Scientist: The target is Protein enhancer of rudimentary: MSHTILLVQPGARPETRTYCDYESVNECMEGVCKIYEEHLKRRNPNTPTITYDISQLFDFIDTLIDISCLVYQKSTNTYAPYNKDWIKEKIYVLLRQAAFSPNA

The starting nanobody, numbered sequentially like the target, is: EVQLLESGGGLVQPGGSLRLSCAASGFTLSDYNMSWVRQAPGKGPEWVSGIMDSRNLKYYARSVEGRFTISRDNSKNTLYLQMNSLRAEDTAVYYCAKKDVKSLSNPKNSKQHRGQGTLVTVSS

The two are predicted to dock like this:
Amino acid sequence: MSHTILLVQPGARPETRTYCDYESVNECMEGVCKIYEEHLKRRNPNTPTITYDISQLFDFIDTLIDISCLVYQKSTNTYAPYNKDWIKEKIYVLLRQAAFSPNA
Amino acid sequence: EVQLLESGGGLVQPGGSLRLSCAASGFTLSDYNMSWVRQAPGKGPEWVSGIMDSRNLKYYARSVEGRFTISRDNSKNTLYLQMNSLRAEDTAVYYCAKKDVKSLSNPKNSKQHRGQGTLVTVSS
């Protein structure tokens, strides 16, 4: 379990900066998905079910001025920074793990 | 009893299209993470596409992105894979698979149920 801090700047103005903290990297990645899902719900308030592709999520992430996360490293008692591309890759890897187990 | 029955495979030329179906029985398809997995002759299984039940999130292996589309029809308890712009390397037996994974934050290793498969052959 690695405490993880998500840093987001959705718009050009610095006052739009925000952060969220999570108990783990996996929870942080799920949080990123939830941010997009809330965006979709706000834009489609009359749609009872929302469906999206991972490419739409990644395009949304690209619309943000900045997104990154800080992951606690127990061995050094420090936080390591990870950028947008790492976040996208981690989400993809977690989704693939949820869908597929090569061992029967 | 969980049962998955794949259909819709066949012989198709490169650049062609096929739509695979997976009829599910013994469970409600929309309650589970569903996926398509393929296995080419002499190779190990390769994940193709998934739909995550809790988010209605569709995602794809990079080799098929932009060409394949996963969908489901809950009234028919059926999963689909629309395959376009088919290539010779898409030749494989395609399987529908079910997993009991509820979230990304703590995915447990669980058994994967799959059917008998349907053969897709892409050849000129």
């Amino acid at each position: 379990m690695s405490h993880t801090i998500l840093l987001v700047q959705p718009g050009a103005r610095p006052e739009t900066r925000t952060y969220c903290d999570y108990e783990s990297v996996n929870e942080c990645m799920e949080g990123v998905c939830k941010i997009y899902e809330e965006h979709l719900k706000r834009r489609n308030p009359n749609t009872p079910t929302i469906t999206y592709d991972i490419s739409q999520l990644f395009d949304f992430i690209d619309t943000l001025i900045d997104i990154s996360c800080l992951v606690y490293q127990k061995s050094t008692n420090t936080y390591a920074p990870y950028n947008k591309d790492w976040i996208k890759e981690k989400i993809y890897v977690l989704l693939r793990q949820a869908a597929f187990s090569p061992n029967a | 009893e969980v049962q998955l029955l794949e259909s819709g495979g066949g012989l198709v030329q490169p650049g062609g299209s096929l739509r695979l179906s997976c009829a599910a029985s013994g469970f409600t398809l929309s309650d589970y993470n569903m996926s398509w997995v393929r296995q080419a002759p002499g190779k190990g299984p390769e994940w193709v596409s998934g739909i995550m039940d809790s988010r209605n999130l569709k995602y794809y292996a990079r080799s098929v992105e932009g060409r394949f589309t996963i969908s489901r029809d809950n009234s028919k308890n059926t999963l689909y894979l629309q395959m376009n712009s088919l290539r010779a390397e898409d030749t494989a037996v395609y399987y529908c698979a079910k997993k009991d994974v509820k979230s990304l934050s703590n995915p447990k290793n669980s058994k994967q149920h799959r059917g008998q498969g349907t053969l897709v052959t892409v050849s000129s």

Colleague: All structures and binding outcomes here are predictions, and experiments might show something different.

Scientist: What does K99R do in the binder's CDR3?

Colleague: It scores level with the starting design, which remains the current lead. Lys99 rests against target Ala99 and hydrogen-bonds to target Ser101. Arginine keeps the positive charge and the Ala99 contact but bonds to the backbone of target Phe100 instead, apparently an even trade.

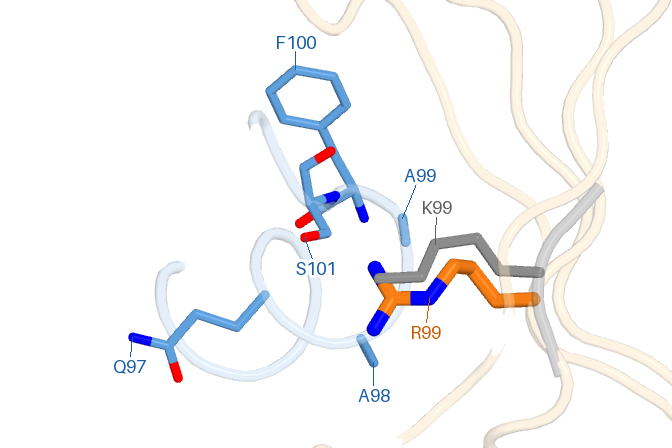
K99R beside target Gln97 through Ser101, with the old side chain gray, the new one orange and target residues blue. Here and below, any dashes link polar atoms that lie close in one sampled model; the text goes by what most predictions agree on, which may be fewer bonds.

Scientist: What about N33D+S103R, in CDR1 and CDR3?

Colleague: That mutant scores far below the current lead. Binder Asn33 only grazes target Ala98, as binder Ser103 does target Glu30. With both made charged, the nanobody cannot be placed reliably. Such light contacts do not explain so large a drop.

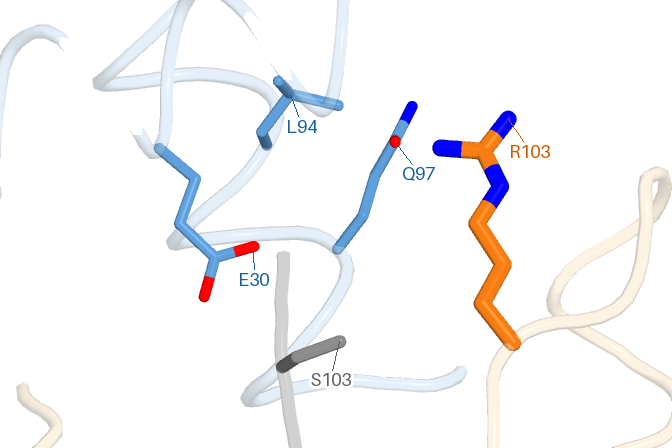
S103R overlaid on the earlier pose, near target Glu30, Leu94 and Gln97.

Scientist: And R55Q alone, in CDR2?

Colleague: It is predicted to bind far worse. Binder Arg55 lies along a target helix, touching Glu30, Lys34 and Glu37 and forming salt bridges with both glutamates. The mutant has no dependable pose. Neutral glutamine cannot make those bridges, which probably outweighs any relief of repulsion from Lys34.

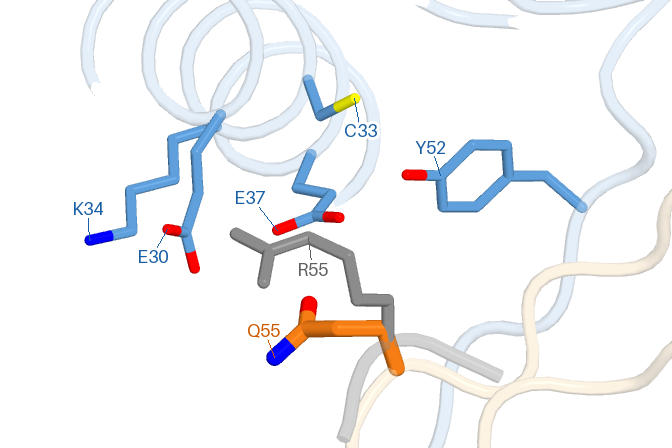
R55Q superimposed on the earlier pose, with target Glu30, Lys34 and Glu37.

Scientist: How does R55D+K99N compare with the current lead?

Colleague: The calculation strongly disfavors it, and its placement is uncertain. Aspartate at binder position 55 would face target Glu30 and Glu37 with a like charge, while the shorter Asn99 might not reach target Ser101. Losing Arg55 could be enough, given R55Q, but the effects are not separated here.

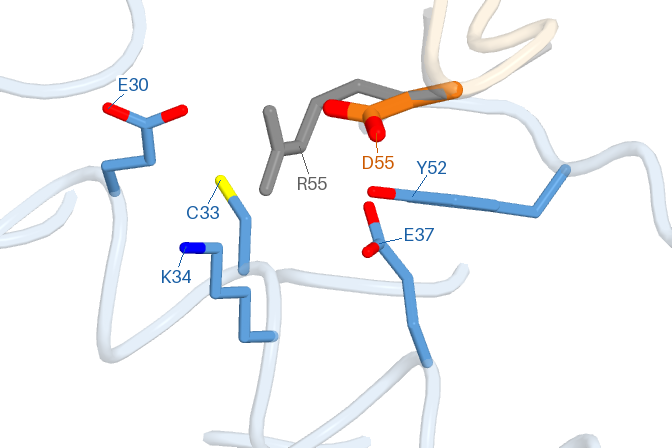
R55D laid onto the earlier pose, beside target Glu30, Lys34 and Glu37.

Scientist: What happens with larger CDR3 side chains, V101L+L104Y?

Colleague: The pair is expected to hurt. Binder Tyr104 keeps leucine's contacts with target Glu30, Leu94 and Leu95, adds Cys33 and Ala98, and hydrogen-bonds to the Glu30 backbone. But binder Leu101 loses valine's hold on target Ala98, which binder Lys99 now touches, and binder Ser105 leaves target Glu27. The added bulk may shift the loop unfavorably.

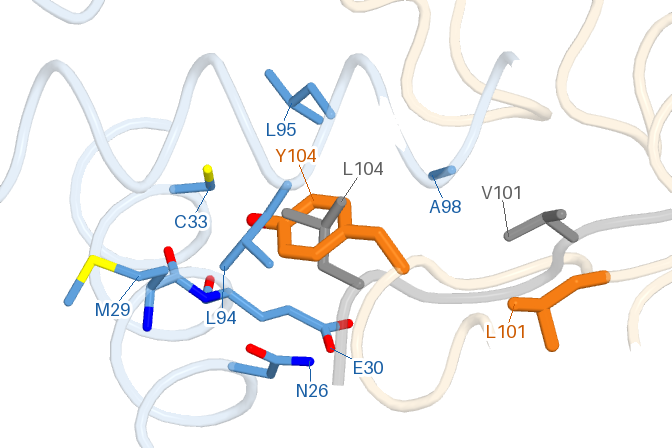
V101L+L104Y among target Glu30, Cys33, Leu94, Leu95 and Ala98.

Scientist: How does N56V+K58L fare in CDR2?

Colleague: It scores far below the current lead, with no trustworthy binding geometry. Binder Asn56 and Lys58 pair backbone to backbone with the target stretch from Tyr52 to Ile54, and between them touch Thr51 and Asp53. Hydrophobic replacements could in principle keep that pairing, but may suit these polar neighbors poorly.

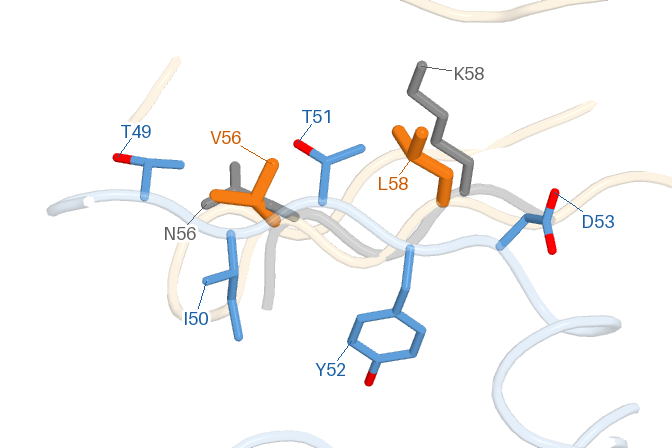
N56V+K58L alongside target Thr51, Tyr52 and Asp53.

Scientist: What does N106D change in CDR3?

Colleague: Predicted binding is essentially unchanged, so it is not kept. Neither asparagine nor aspartate holds a lasting contact with the target. Binder Arg55 and Ser105 lose some packing against target Glu30 and Asn26, respectively, at no evident cost.

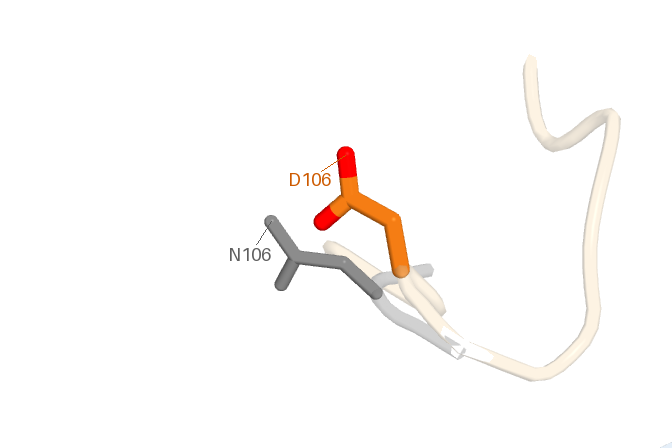
N106D, with no target residue close enough to draw.

Scientist: And L57W+L104G, across CDR2 and CDR3?

Colleague: This mutant is predicted to bind much worse, and its pose is unresolved. Both binder leucines touch target Leu95, with Leu57 also against target Tyr52, Asp53 and Ile54, and Leu104 against Glu30 and Leu94. Tryptophan may crowd the first site, while glycine would leave the second unfilled.

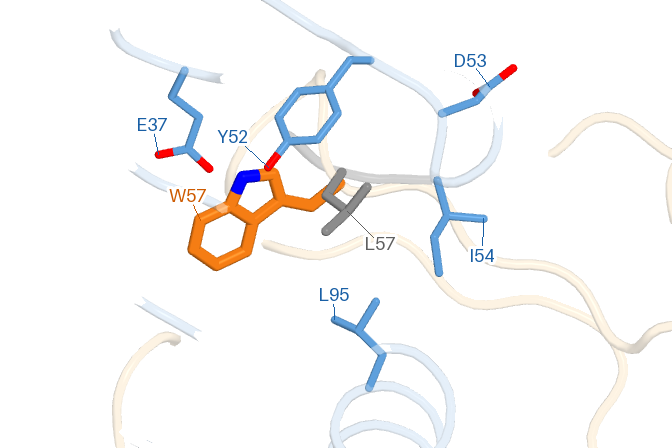
L57W overlaid on the earlier pose, among target Tyr52, Ile54 and Leu95.

Scientist: What if two lysines become aromatic, as in K58W+K99Y?

Colleague: That is heavily disfavored by the calculation. Binder Lys58 lies by target Thr51 and acidic Asp53, and binder Lys99 bonds to target Ser101. Bulky, uncharged rings may fit these polar sites badly, though without a credible pose neither substitution can be singled out.

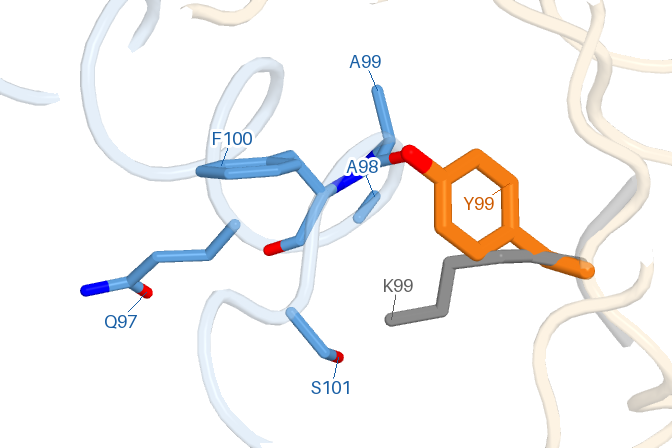
K99Y superimposed on the earlier pose, beside target Gln97 through Ser101.

Scientist: What comes of L57V+K58R in CDR2?

Colleague: It scores above the starting design and becomes the current lead. Binder Arg58 preserves the backbone bonds to target Tyr52 and Ile54 and adds a salt bridge to Asp53. Binder Val57 gives up Asp53 but still touches target Tyr52, Ile54 and Leu95. Elsewhere, binder Arg55 reaches target Cys33, and the backbone of binder Leu104 bonds to target Glu30. The new bridge is a plausible cause, although the substitutions arrive together.

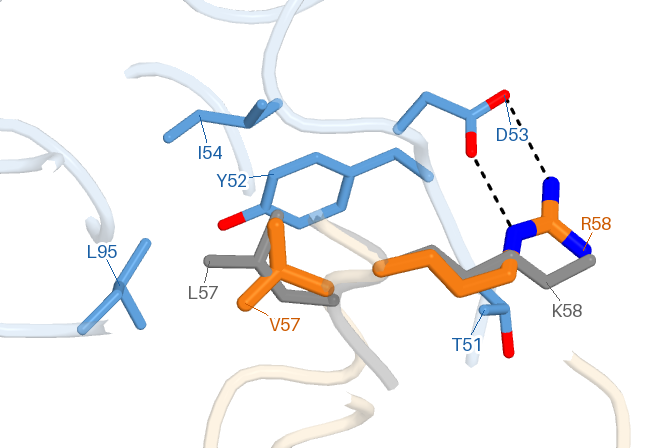
L57V+K58R with target Thr51 through Ile54, and Leu95.

Scientist: On that background, what does L104F do in CDR3?

Colleague: It scores about the same, so leucine stays. Phenylalanine retains the packing against target Glu30, Leu94 and Leu95 and extends to Met29 and Cys33. However, the backbone bond to Glu30 disappears, as do bonds from binder Ser35 and Lys99 to the target backbone. The gains and losses may cancel.

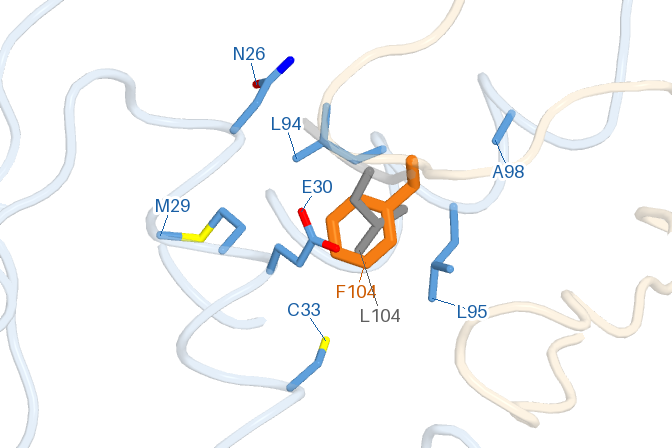
L104F near target Met29, Glu30, Cys33, Leu94 and Leu95.

Scientist: How about the CDR2 neighbors, R55G+N56Q?

Colleague: They are expected to hurt greatly, and no reliable pose emerges. Glycine removes the side chain that bridges target Glu30 and Glu37, consistent with the other Arg55 replacements. Whether glutamine also disturbs binder Asn56's backbone pairing with target Tyr52 is unknown.

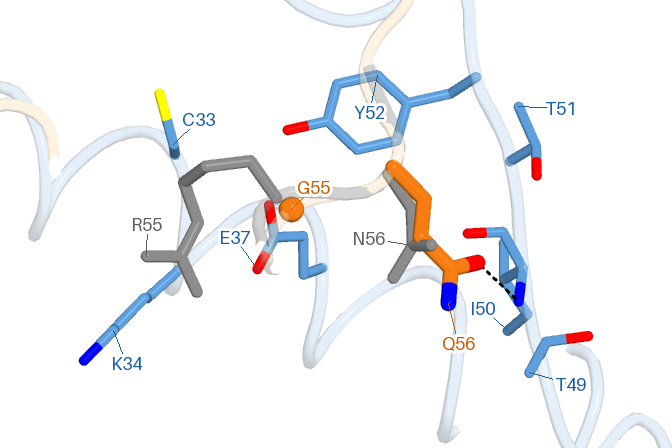
R55G+N56Q with target Lys34, Glu37, Thr51 and Tyr52.

Scientist: What about K99R+Q112S, both in CDR3?

Colleague: The calculation shows no real preference, and the current lead stands. Binder Arg99 trades lysine's hydrogen bond to target Ser101 for one to the Phe100 backbone, and its packing shifts from Ala98 and Ala99 toward Ser101. The shorter binder Ser112 loses glutamine's bond to the target Ser101 backbone. The substitutions could be individually neutral or offset each other.

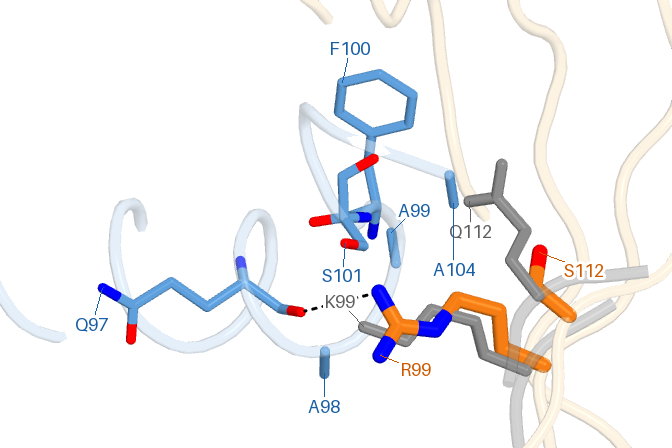
K99R+Q112S beside target Gln97 through Ser101, and Ala104.

Scientist: And S105P in the same loop?

Colleague: It falls far below the current lead. Binder Ser105 sits against target Asn26 and Glu27, whereas proline makes no stable contact. Binder Asn33 and Val101 also lose touch with target Ala98. Proline restricts the backbone and lacks an amide hydrogen, so it may reshape the loop.

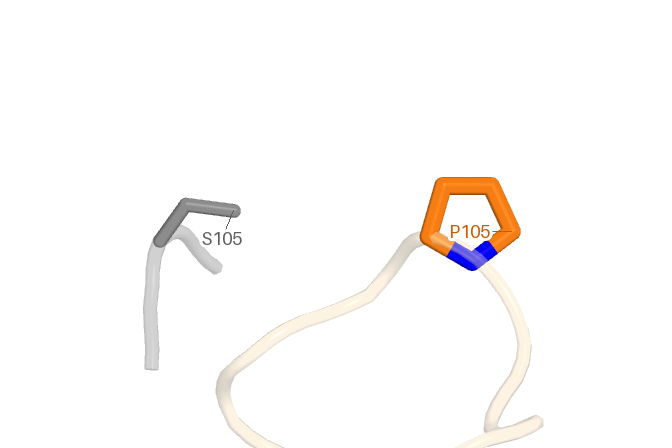
S105P with the old binder laid onto the new pose and no target residue near enough to draw.

Scientist: How does N33T+V57L, in CDR1 and CDR2, turn out?

Colleague: It is favored by the calculation and becomes the current lead. Binder Thr33 nestles against target Ala99, replacing asparagine's bond to the Ala98 backbone. The restored binder Leu57 touches target Tyr52, Ile54 and Leu95, as valine does. Binder Asn56 gains a bond to the target Ile50 backbone, while some contacts lapse, including binder Met52 with target Leu95. A closer nonpolar fit may be responsible, but neither substitution is isolated.

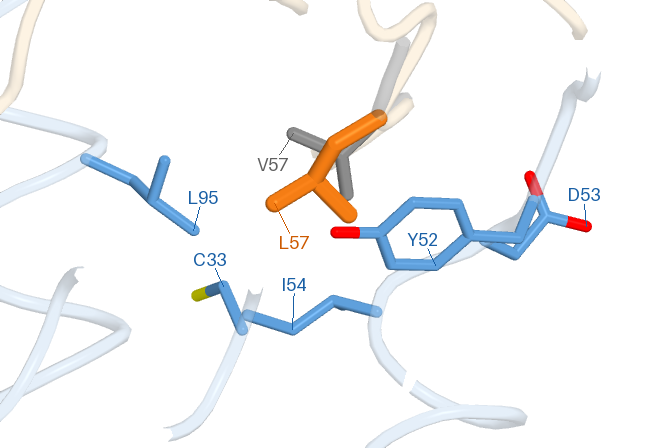
V57L among target Tyr52, Asp53, Ile54 and Leu95.

Scientist: What is the effect of Q112R in CDR3?

Colleague: It is predicted to bind worse. Binder Gln112 hydrogen-bonds to the backbone of target Ser101, and arginine finds no steady partner. Serine also loses that bond in K99R+Q112S without a net penalty, so arginine's size or charge, or the different background, may matter too.

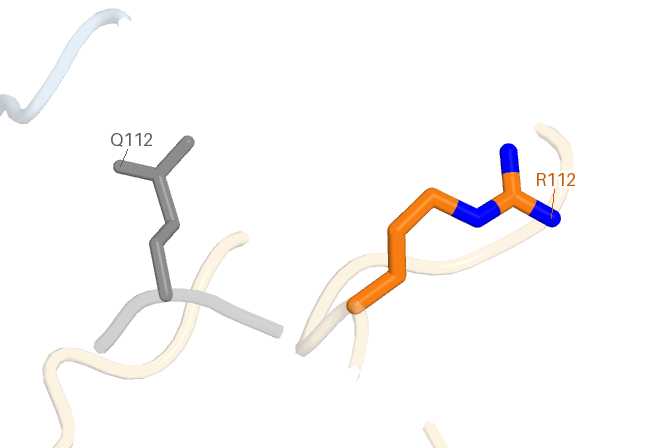
Q112R with the old binder overlaid on the new pose and no target residue within drawing range.

Scientist: And K99R alone, on the current lead?

Colleague: Here it is expected to help, and it is carried forward. Binder Arg99 keeps the contact with target Ala99, adds packing against Phe100 and Ser101, and bonds to the Ala98 backbone. The hydrogen bonds from binder Lys99 and Gln112 to target Ser101 are lost. Since the earlier mutants containing K99R score level, its benefit seems to depend on the surrounding residues.

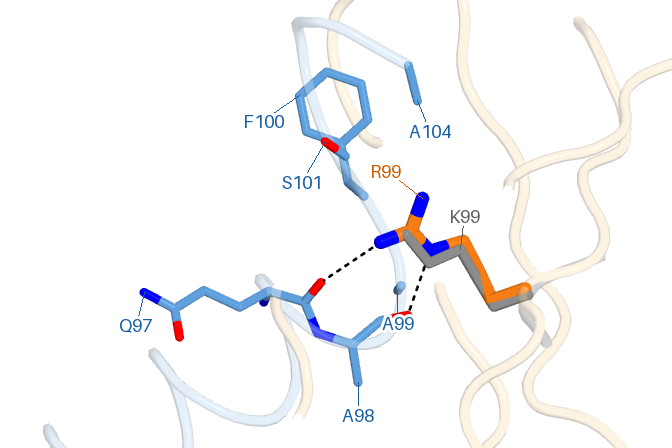
K99R against target Ala98, Ala99, Phe100 and Ser101.

Scientist: What does Y59M+S105R do, in CDR2 and CDR3?

Colleague: It scores far below the current lead. Binder Met59 still touches target Ile54 and Leu95 and reaches Tyr92 and Arg96, but loses tyrosine's Ala99 contact and hydrogen bond to the Leu95 backbone. Binder Arg105 exchanges serine's bond to target Glu30 for a salt bridge with Glu27. Binder Asn56 and Tyr60 also lose bonds to target Ile50 and Tyr92, respectively. The new bridge apparently cannot make up for these losses.

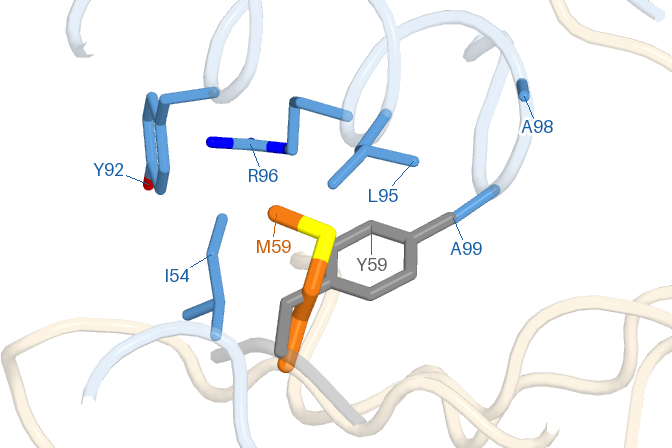
Y59M surrounded by target Ile54, Tyr92, Leu95, Arg96 and Ala99.

Scientist: Which design comes out best overall?

Colleague: The one carrying N33T+K58R+K99R, with position 57 back to leucine. It is predicted to bind far better than the start, and its interface is modelled with confidence: EVQLLESGGGLVQPGGSLRLSCAASGFTLSDYTMSWVRQAPGKGPEWVSGIMDSRNLRYYARSVEGRFTISRDNSKNTLYLQMNSLRAEDTAVYYCAKRDVKSLSNPKNSKQHRGQGTLVTVSS

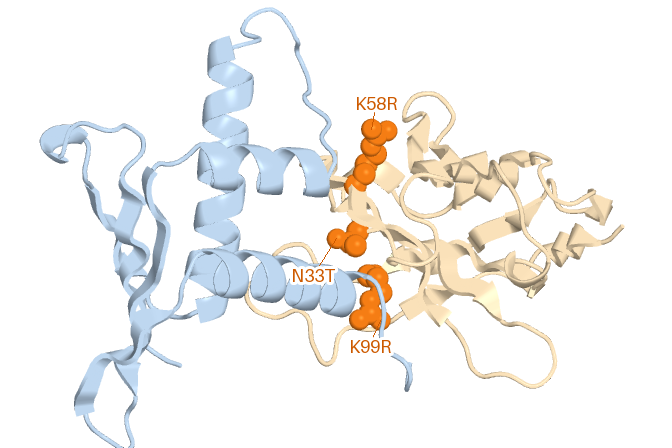
The whole final complex, with the target pale blue, the binder pale orange and the side chains of N33T+K58R+K99R as orange spheres.

Scientist: So what does this target want from a binder?

Colleague: The predictions favor positive charge at specific places in CDR2. Binder Arg55, bridging target Glu30 and Glu37, has the clearest support, and Arg58 adds a bridge to target Asp53 while the backbone at binder positions 56 and 58 pairs with the target's. Around target Leu95, they favor moderately sized hydrophobic side chains, with leucine or valine at binder position 57 and leucine or phenylalanine at 104, plus Tyr59, which both packs and hydrogen-bonds.

Near the target's C-terminus, binder Val37, Pro45 and Trp47 cover target Phe100, though no mutant tests them. Binder Thr33 and Val101 supply compact packing against target Ala99 and Ala98, and Arg99 is favored in that setting. Small, polar Ser105 appears to suit the target helix bearing Asn26 and Glu30.

The predictions argue against removing Arg55 or placing proline at binder position 105 or arginine at 112. With less certainty, because the evidence comes from paired substitutions, they also discourage hydrophobic residues at 56 and 58, tryptophan at 57, glycine at 104 and replacing Tyr59.